# Antibody Fv design against ThiS

Target, the sulfur carrier protein ThiS from Bacillota: MVVEVRLYATLRRYTPTRPNGVITVEVPAGITVLDLVKKIEVDPTEIHLIMINGIGCELEKIICDGDRVGLFPPVGGG

Starting Fv: VH: EVKLQESGPSLVKPSQTLSLTCSVTGDSIDNSFWSWIRQFPGNRLEYMGFVYSERNAHYNPSLKSRISITRDTSKNQYYLDLNSVTTEDTAVYYCANLLMGYWGQGTTVTVSS VL: DIELTQSPATLSVTPGNSVSISCRASQSLEDSYGRNYLFWYQQKSHESPRLLIKYASTLESGIPSRFSGSGSGTDFTLSINSVETEDLAVYFCQQDRSLPFTFGGGTKLEIK

A model of the two together, with the target as the first chain:
């Protein structure tokens, strides 16, 4: 399945070729946000807020095909 | 440094729409999420919502039917629209970036006939 | 919604003495990595809130070391050692463990 990930603020350093922080990721069905975060090699402890399609969620949330996942770093920007 | 500045009317009549602007300098608003928070007489703070993309925002469920938060990245501004106001909406309205810990100075809005 | 209950509502102190302010959450603010999504703000009269403490216990840059935070899960404390006259303010706890974000009702610190 395919999901869109948008990285914000200091997390954008993980996508230096994408200045808006937007990447498209192909992942197996039934995986969690945590699995996605590990796939894209972002340290899960650097994530403060997770938004999927306008709804806040936790790392254990199972993602669906076509989901748009926003990831925000800890308070204070780093 | 990042600065946030609220602007808009200080007096709004009941049943009208309250419209506020937050002007941001020192960073692109595309880089974060951006909030509206209000403070009632008696100090109580209420999170209203935030905007984080051209199509996505989160709203406090207590306001969901009345609130819209939007942004304009070309102006580096974001906006609050609160419909059908009553005197209970009288408050100080803050724009804030909770990721950075920055708040605007606040703007007092009175809803009165 | 996660409710935050602060106590006391008002606190009077002589400069040089220490105080503690309590914040209790209706649900745990702790994630699976042990991070507590509890923040403390100071608001002086006619000013916007100022962030003091991040993640229950991490002091924000530029905040005097007489401020400290402790606690985990549902029970949190802001401590001010050797209170100064400039500490006259209302203090709020705030959570962003879950949406909507919520604030405590505030604690007014008065200086004798």
């Amino acid at each position: 399945m395919v999901v869109e990930v948008r990285l914000y603020a200091t997390l954008r350093r993980y996508t230096p070729t994408r200045p808006n922080g937007v990447i498209t990721v192909e992942v197996p069905a039934g995986i969690t946000v945590l699995d996605l975060v590990k796939k894209i090699e972002v340290d899960p402890t650097e994530i403060h807020l997770i938004m999927i399609n306008g709804i806040g969620c936790e790392l254990e949330k199972i993602i669906c095909d076509g989901d748009r996942v926003g990831l925000f770093p800890p308070v204070g920007g780093g | 440094e990042v600065k946030l500045q609220e602007s808009g009317p200080s007096l709004v009549k009941p049943s009208q729409t309250l419209s506020l602007t937050c002007s941001v300098t020192g960073d692109s608003i595309d880089n974060s999420f951006w909030s509206w928070i209000r403070q009632f007489p008696g100090n109580r703070l209420e999170y209203m919502g935030f905007v984080y993309s051209e199509r996505n925002a989160h709203y406090n469920p207590s306001l969901k039917s009345r609130i819209s938060i939007t942004r304009d990245t070309s102006k580096n501004q974001y906006y609050l629209d609160l419909n059908s106001v009553t005197t209970e909406d009288t408050a100080v309205y803050y724009c804030a970036n909770l990721l950075m810990g920055y708040w605007g100075q606040g703007t007092t809005v009175t809803v009165s006939s | 919604d996660i409710e935050l209950t602060q106590s006391p509502a008002t606190l009077s102190v002589t400069p040089g003495n220490s105080v503690s302010i309590s914040c209790r959450a209706s649900q745990s603010l702790e994630d699976s990595y042990g991070r507590n999504y509890l923040f403390w703000y100071q608001q002086k009269s006619h000013e916007s809130p100022r962030l003091l403490i991040k993640y229950a216990s991490t002091l924000e840059s530029g905040i005097p070391s007489r401020f400290s935070g402790s606690g985990s899960g549902t029970d949190f404390t802001l401590s001010i050692n050797s209170v100064e006259t400039e500490d006259l303010a209302v203090y709020f706890c705030q959570q962003d463990r879950s949406l909507p974000f919520t604030f405590g009702g505030g604690t007014k610190l008065e200086i004798k």

Binder residues carry the prefix HC (heavy chain) or LC (light chain), and unprefixed residues belong to the target. Numbering is sequential along each chain, not by an antibody scheme. Every structure and reported effect comes from computer prediction, not measurement.

The site centres on a strand surface formed by H48, L49, M51 and F72, next to the tail that runs from P73 to G77. In the starting design, the heavy chain covers the hydrophobic residues and reaches toward Y8, A9 and R12. The light chain surrounds H48 and V75 and extends to P44, T45 and E58.

## 1. LC Y37→L

On a quick pass, LC Y37→L is predicted to hurt binding badly. The original CDR-L1 tyrosine lies against H48, while the variant has no reliable pose from which to read contacts. A shorter, branched leucine may be unable to cover the histidine ring. The starting design remains the running best.

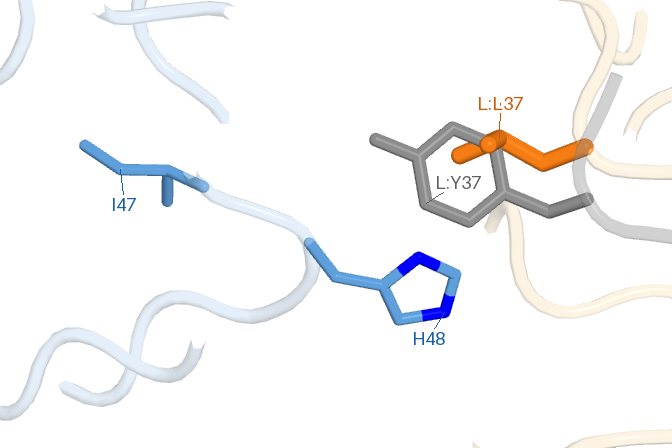
LC Y37→L near I47 and H48, with the old side chain gray, the new one orange and target residues blue. Throughout, dashed lines are the polar contacts of just the one model drawn; the description keeps to bonds found in a majority of the models.

## 2. HC N31→F

Relative to the running best, HC N31→F greatly weakens the predicted association. This CDR-H1 asparagine hydrogen-bonds to R12 and the A9 backbone, and its own backbone also pairs with A9. The variant cannot be placed with confidence. Phenylalanine adds bulk and has no side-chain donor or acceptor, which probably suits this polar spot poorly.

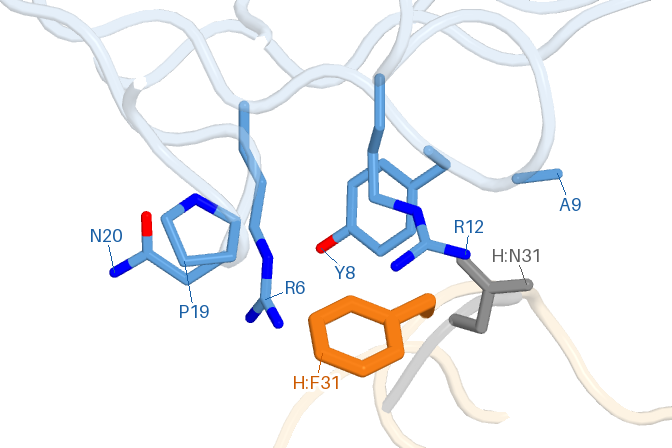
HC N31→F with Y8, A9, R12 and nearby target residues.

## 3. HC R55→N

After HC R55→N, the binder is expected to hold the target more loosely than the running best does. The CDR-H2 arginine sits near R68, a like charge, and asparagine makes no consistent target contact. Removing an apparent repulsion brings no benefit here, and the contacts do not explain the loss.

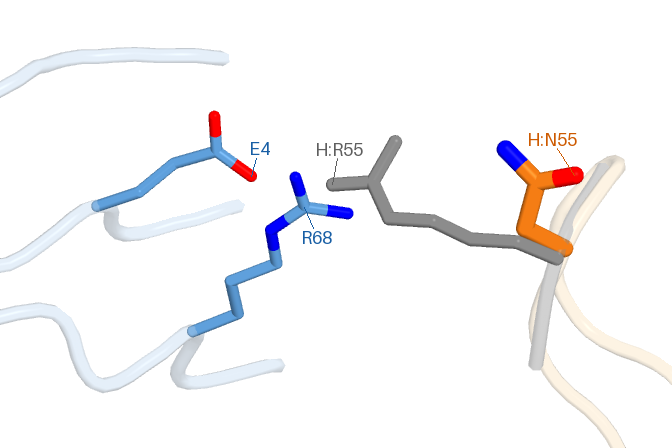
HC R55→N with E4 and R68.

## 4. HC N56→D

HC N56→D seems to help predicted binding greatly. The CDR-H2 asparagine only grazes N53 and G54, whereas aspartate rests against N53 and forms a salt bridge with R68. A backbone hydrogen bond between HC L99 and G76 is lost. Since the two side chains are nearly the same shape, the new charge pairing is the likely source of the gain. This variant becomes the running best.

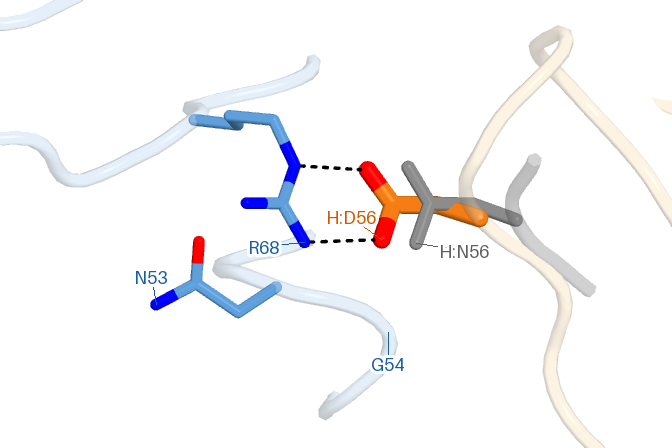
HC N56→D with N53, G54 and R68.

## 5. HC S53→D

Compared with the running best, HC S53→D leaves the modelled association about the same. Serine in this CDR-H2 position brushes R6 and Y8, and aspartate makes a salt bridge with R6. HC N31 gains a hydrogen bond to the A9 backbone, but HC R55 comes close to the like-charged R6 and HC Y52 loses its packing on G54. These shifts may cancel, and the edit is not kept.

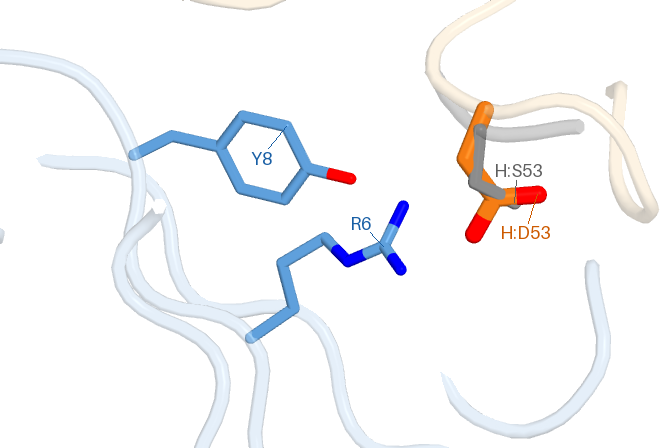
HC S53→D with R6 and Y8.

## 6. LC L99→Y

With LC L99→Y, the predicted hold is far looser than that of the running best. The CDR-L3 leucine packs against M51, but tyrosine finds no lasting contact. HC H58 now touches M51 and hydrogen-bonds to the G54 backbone, while HC F50 loses L49. The ring probably fits poorly and disturbs the neighbouring hydrophobic packing.

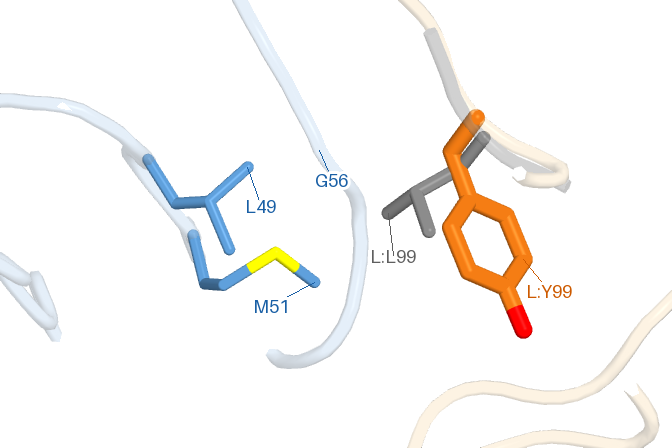
LC L99→Y with L49, M51 and G56.

## 7. LC D96→T

LC D96→T appears to hurt binding in the prediction. The CDR-L3 aspartate both hydrogen-bonds to H48 and packs against it. Threonine keeps only the hydrogen bond, and HC H58 picks up a contact with M51. A carboxylate may be a better partner for the histidine than a neutral hydroxyl on a branched side chain.

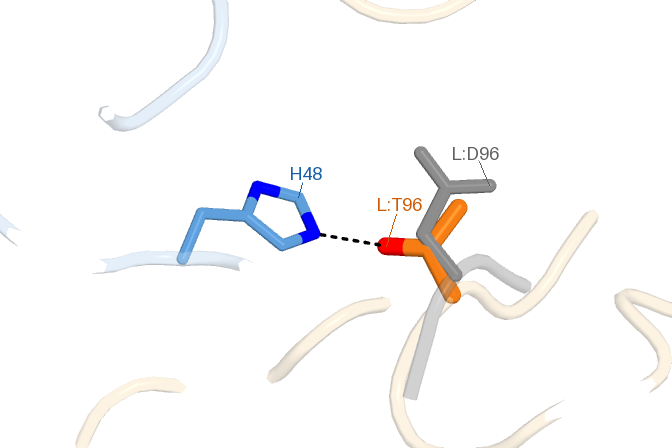
LC D96→T with H48.

## 8. HC D56→I

Against the running best, HC D56→I sharply weakens the computed association. Aspartate supplies the R68 salt bridge and the packing on N53, and without it no dependable pose emerges. Isoleucine cannot pair with arginine and would put a nonpolar group among polar neighbours. This supports the inference that the position favors negative charge.

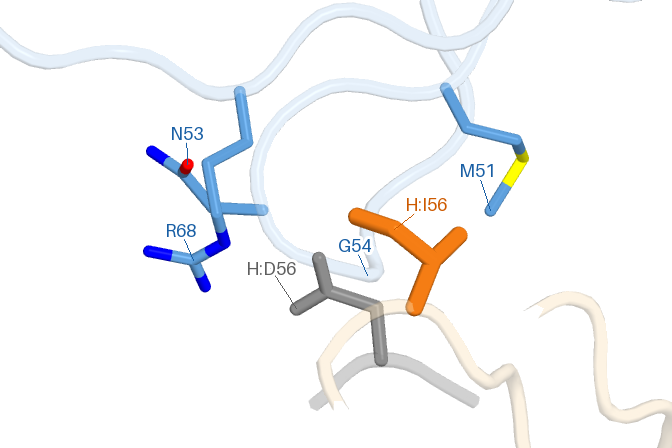
HC D56→I laid onto the earlier design's pose, with M51, N53, G54 and R68.

## 9. HC D30→N

After HC D30→N, the modelled grip is looser than in the running best. There, this CDR-H1 aspartate forms salt bridges with R6 and R12, and its backbone hydrogen-bonds to R12. Asparagine retains only the backbone bond. With the shape almost unchanged, the missing charge is the likely cause.

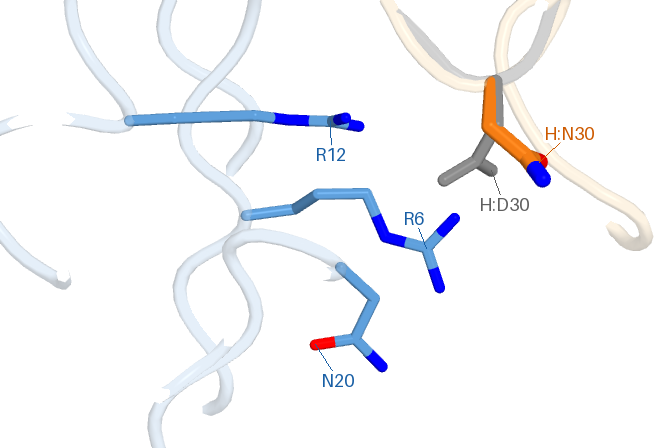
HC D30→N with R6, R12 and N20.

## 10. HC M100→V

HC M100→V looks neutral for predicted binding. In this CDR-H3 position, methionine and valine each make only glancing contact with V75, so there seems to be little to gain or lose. The running best keeps methionine.

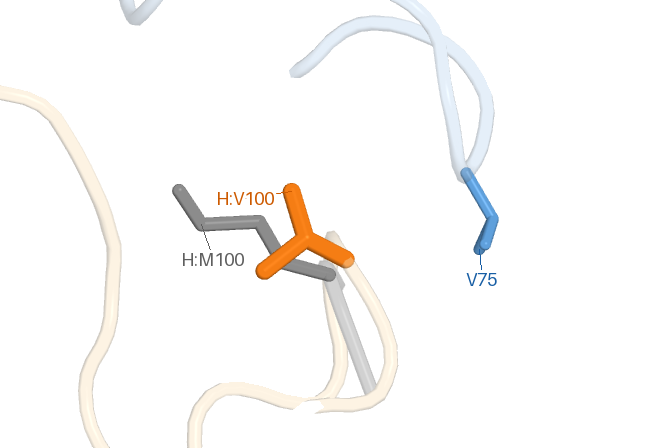
HC M100→V with V75.

## 11. HC D30→M

Relative to the running best, HC D30→M weakens the expected association. The salt bridges to R6 and R12 disappear along with the backbone bond to R12, and methionine merely skims Y8 and N20. Both a polar and a hydrophobic neutral replacement fall short, again pointing to the charge.

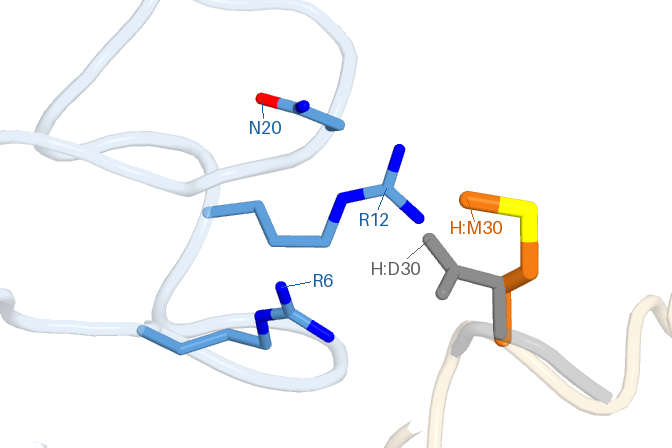
HC D30→M with R6, R12 and N20.

## 12. HC Y52→F

Following HC Y52→F, the binder is predicted to hold on much more loosely than the running best. Phenylalanine preserves this CDR-H2 residue's backbone bond to Y8 and its packing on Y8, M51, G54 and F72, but cannot hydrogen-bond to the G54 backbone. HC D56 also loses its packing on N53, while HC H58 gains M51. Only a hydroxyl has been removed, which suggests that it anchors this part of the interface.

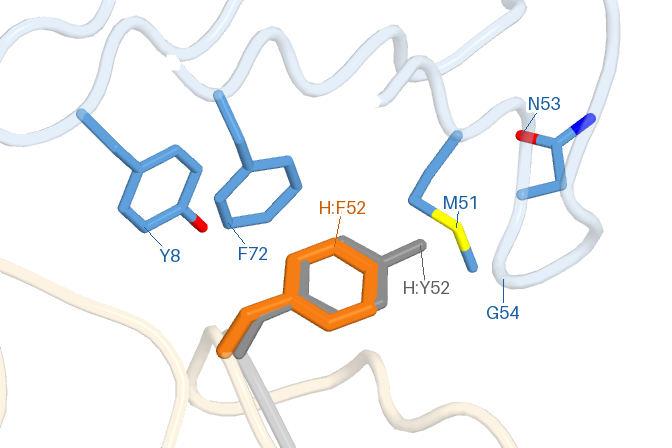
HC Y52→F with Y8, M51, N53, G54 and F72.

## 13. HC F33→L

HC F33→L seems to help binding, by the prediction. The CDR-H1 phenylalanine packs on L49 and F72, and leucine touches only F72. HC L99 meanwhile trades its contact with V75 for one with F72. The smaller side chain may let CDR-H3 settle against the F72 ring, although the contacts alone do not establish this. The variant becomes the running best.

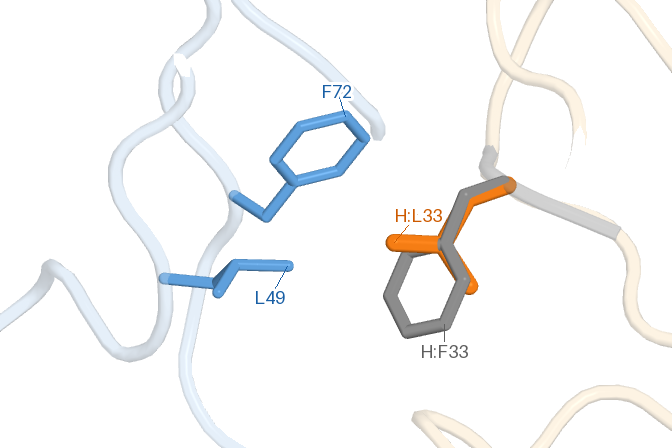
HC F33→L with L49 and F72.

## 14. HC Y52→Q

Set against the running best, HC Y52→Q greatly weakens the modelled association. Glutamine keeps the backbone bond to Y8 and packs on Y8, M51 and F72, but loses both the packing and the hydrogen bond at G54. HC F50 also comes off L49, and HC D56 no longer packs on N53. Polarity alone seems insufficient: tyrosine's rigid ring probably holds its hydroxyl where G54 can use it.

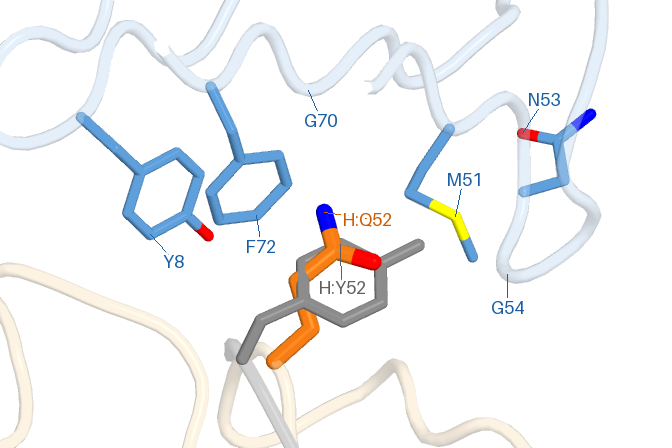
HC Y52→Q with Y8, M51, G54, F72 and nearby target residues.

## 15. LC Y37→M

After LC Y37→M, the binder is expected to hold the target about as tightly as the running best does. Methionine packs against H48 as tyrosine does, so an aromatic ring appears dispensable. Its length and flexibility may provide reach that leucine lacks, though leucine was tested in an earlier design. Tyrosine stays.

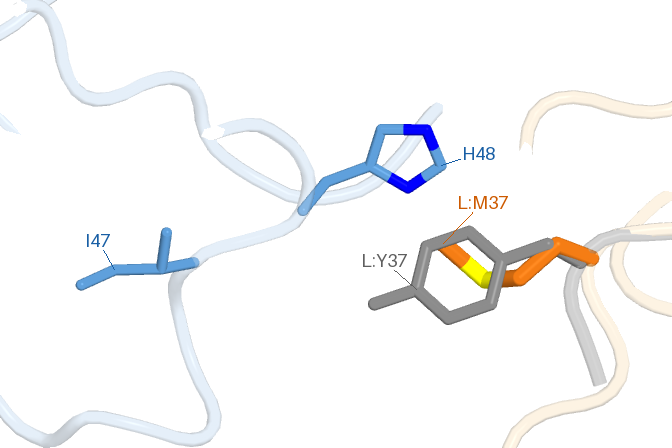
LC Y37→M with I47 and H48.

## 16. LC L99→F

LC L99→F looks very harmful to predicted binding. Leucine's packing on M51 is lost, and phenylalanine makes no stable contact. HC H58 gains M51, but packing is lost between HC F50 and L49, HC Y52 and G54, and HC D56 and N53. The resemblance to the tyrosine variant implicates the ring's bulk or shape more than the hydroxyl.

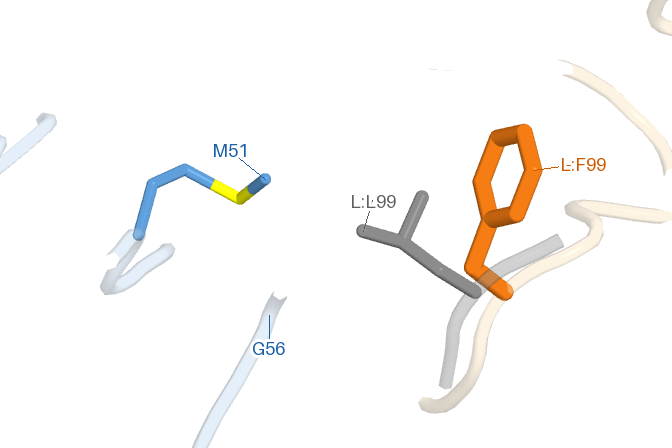
LC L99→F with M51 and G56.

## The final design

The best design overall carries HC F33→L + HC N56→D. It is predicted to bind far better than the start, with a confidently modelled interface.

Final Fv: VH: EVKLQESGPSLVKPSQTLSLTCSVTGDSIDNSLWSWIRQFPGNRLEYMGFVYSERDAHYNPSLKSRISITRDTSKNQYYLDLNSVTTEDTAVYYCANLLMGYWGQGTTVTVSS VL: DIELTQSPATLSVTPGNSVSISCRASQSLEDSYGRNYLFWYQQKSHESPRLLIKYASTLESGIPSRFSGSGSGTDFTLSINSVETEDLAVYFCQQDRSLPFTFGGGTKLEIK

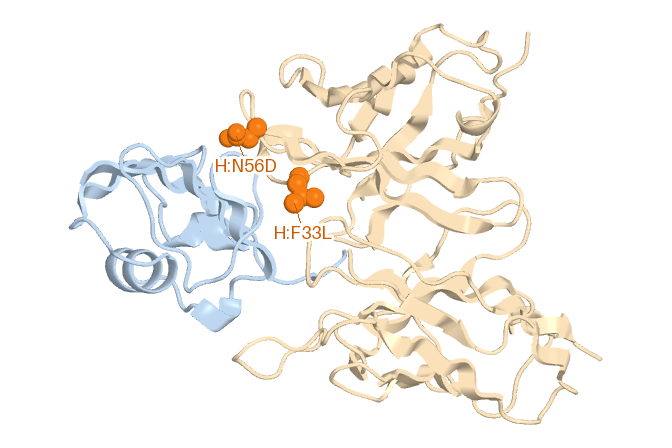
The whole final complex, with the target pale blue, the binder pale orange and side chains that differ from the start as orange spheres.

## What this target wants

The predictions favor acidic residues facing the target's arginines: aspartate at HC 56 for R68, and at HC 30 for R6 and R12. Neutral side chains do worse at both positions, while a further acid at HC 53 adds nothing evident. Nearby, they favor keeping HC N31 for its hydrogen bonds to A9 and R12, and HC R55 despite its charge.

On the hydrophobic surface, they favor tyrosine at HC 52, with its ring against M51 and F72 and its hydroxyl at the G54 backbone. Leucine is preferred at HC 33, against F72, and at LC 99, against M51. H48 is best served by aspartate at LC 96 and by tyrosine or methionine at LC 37. HC F50 and LC Y33, R35, F39, Y55 and R97 also contact the target, but their preferences are untested.

The predictions argue against aromatic rings at LC 99, phenylalanine at HC 31, leucine at LC 37, and replacements at HC 52 that give up the hydrogen bond to G54.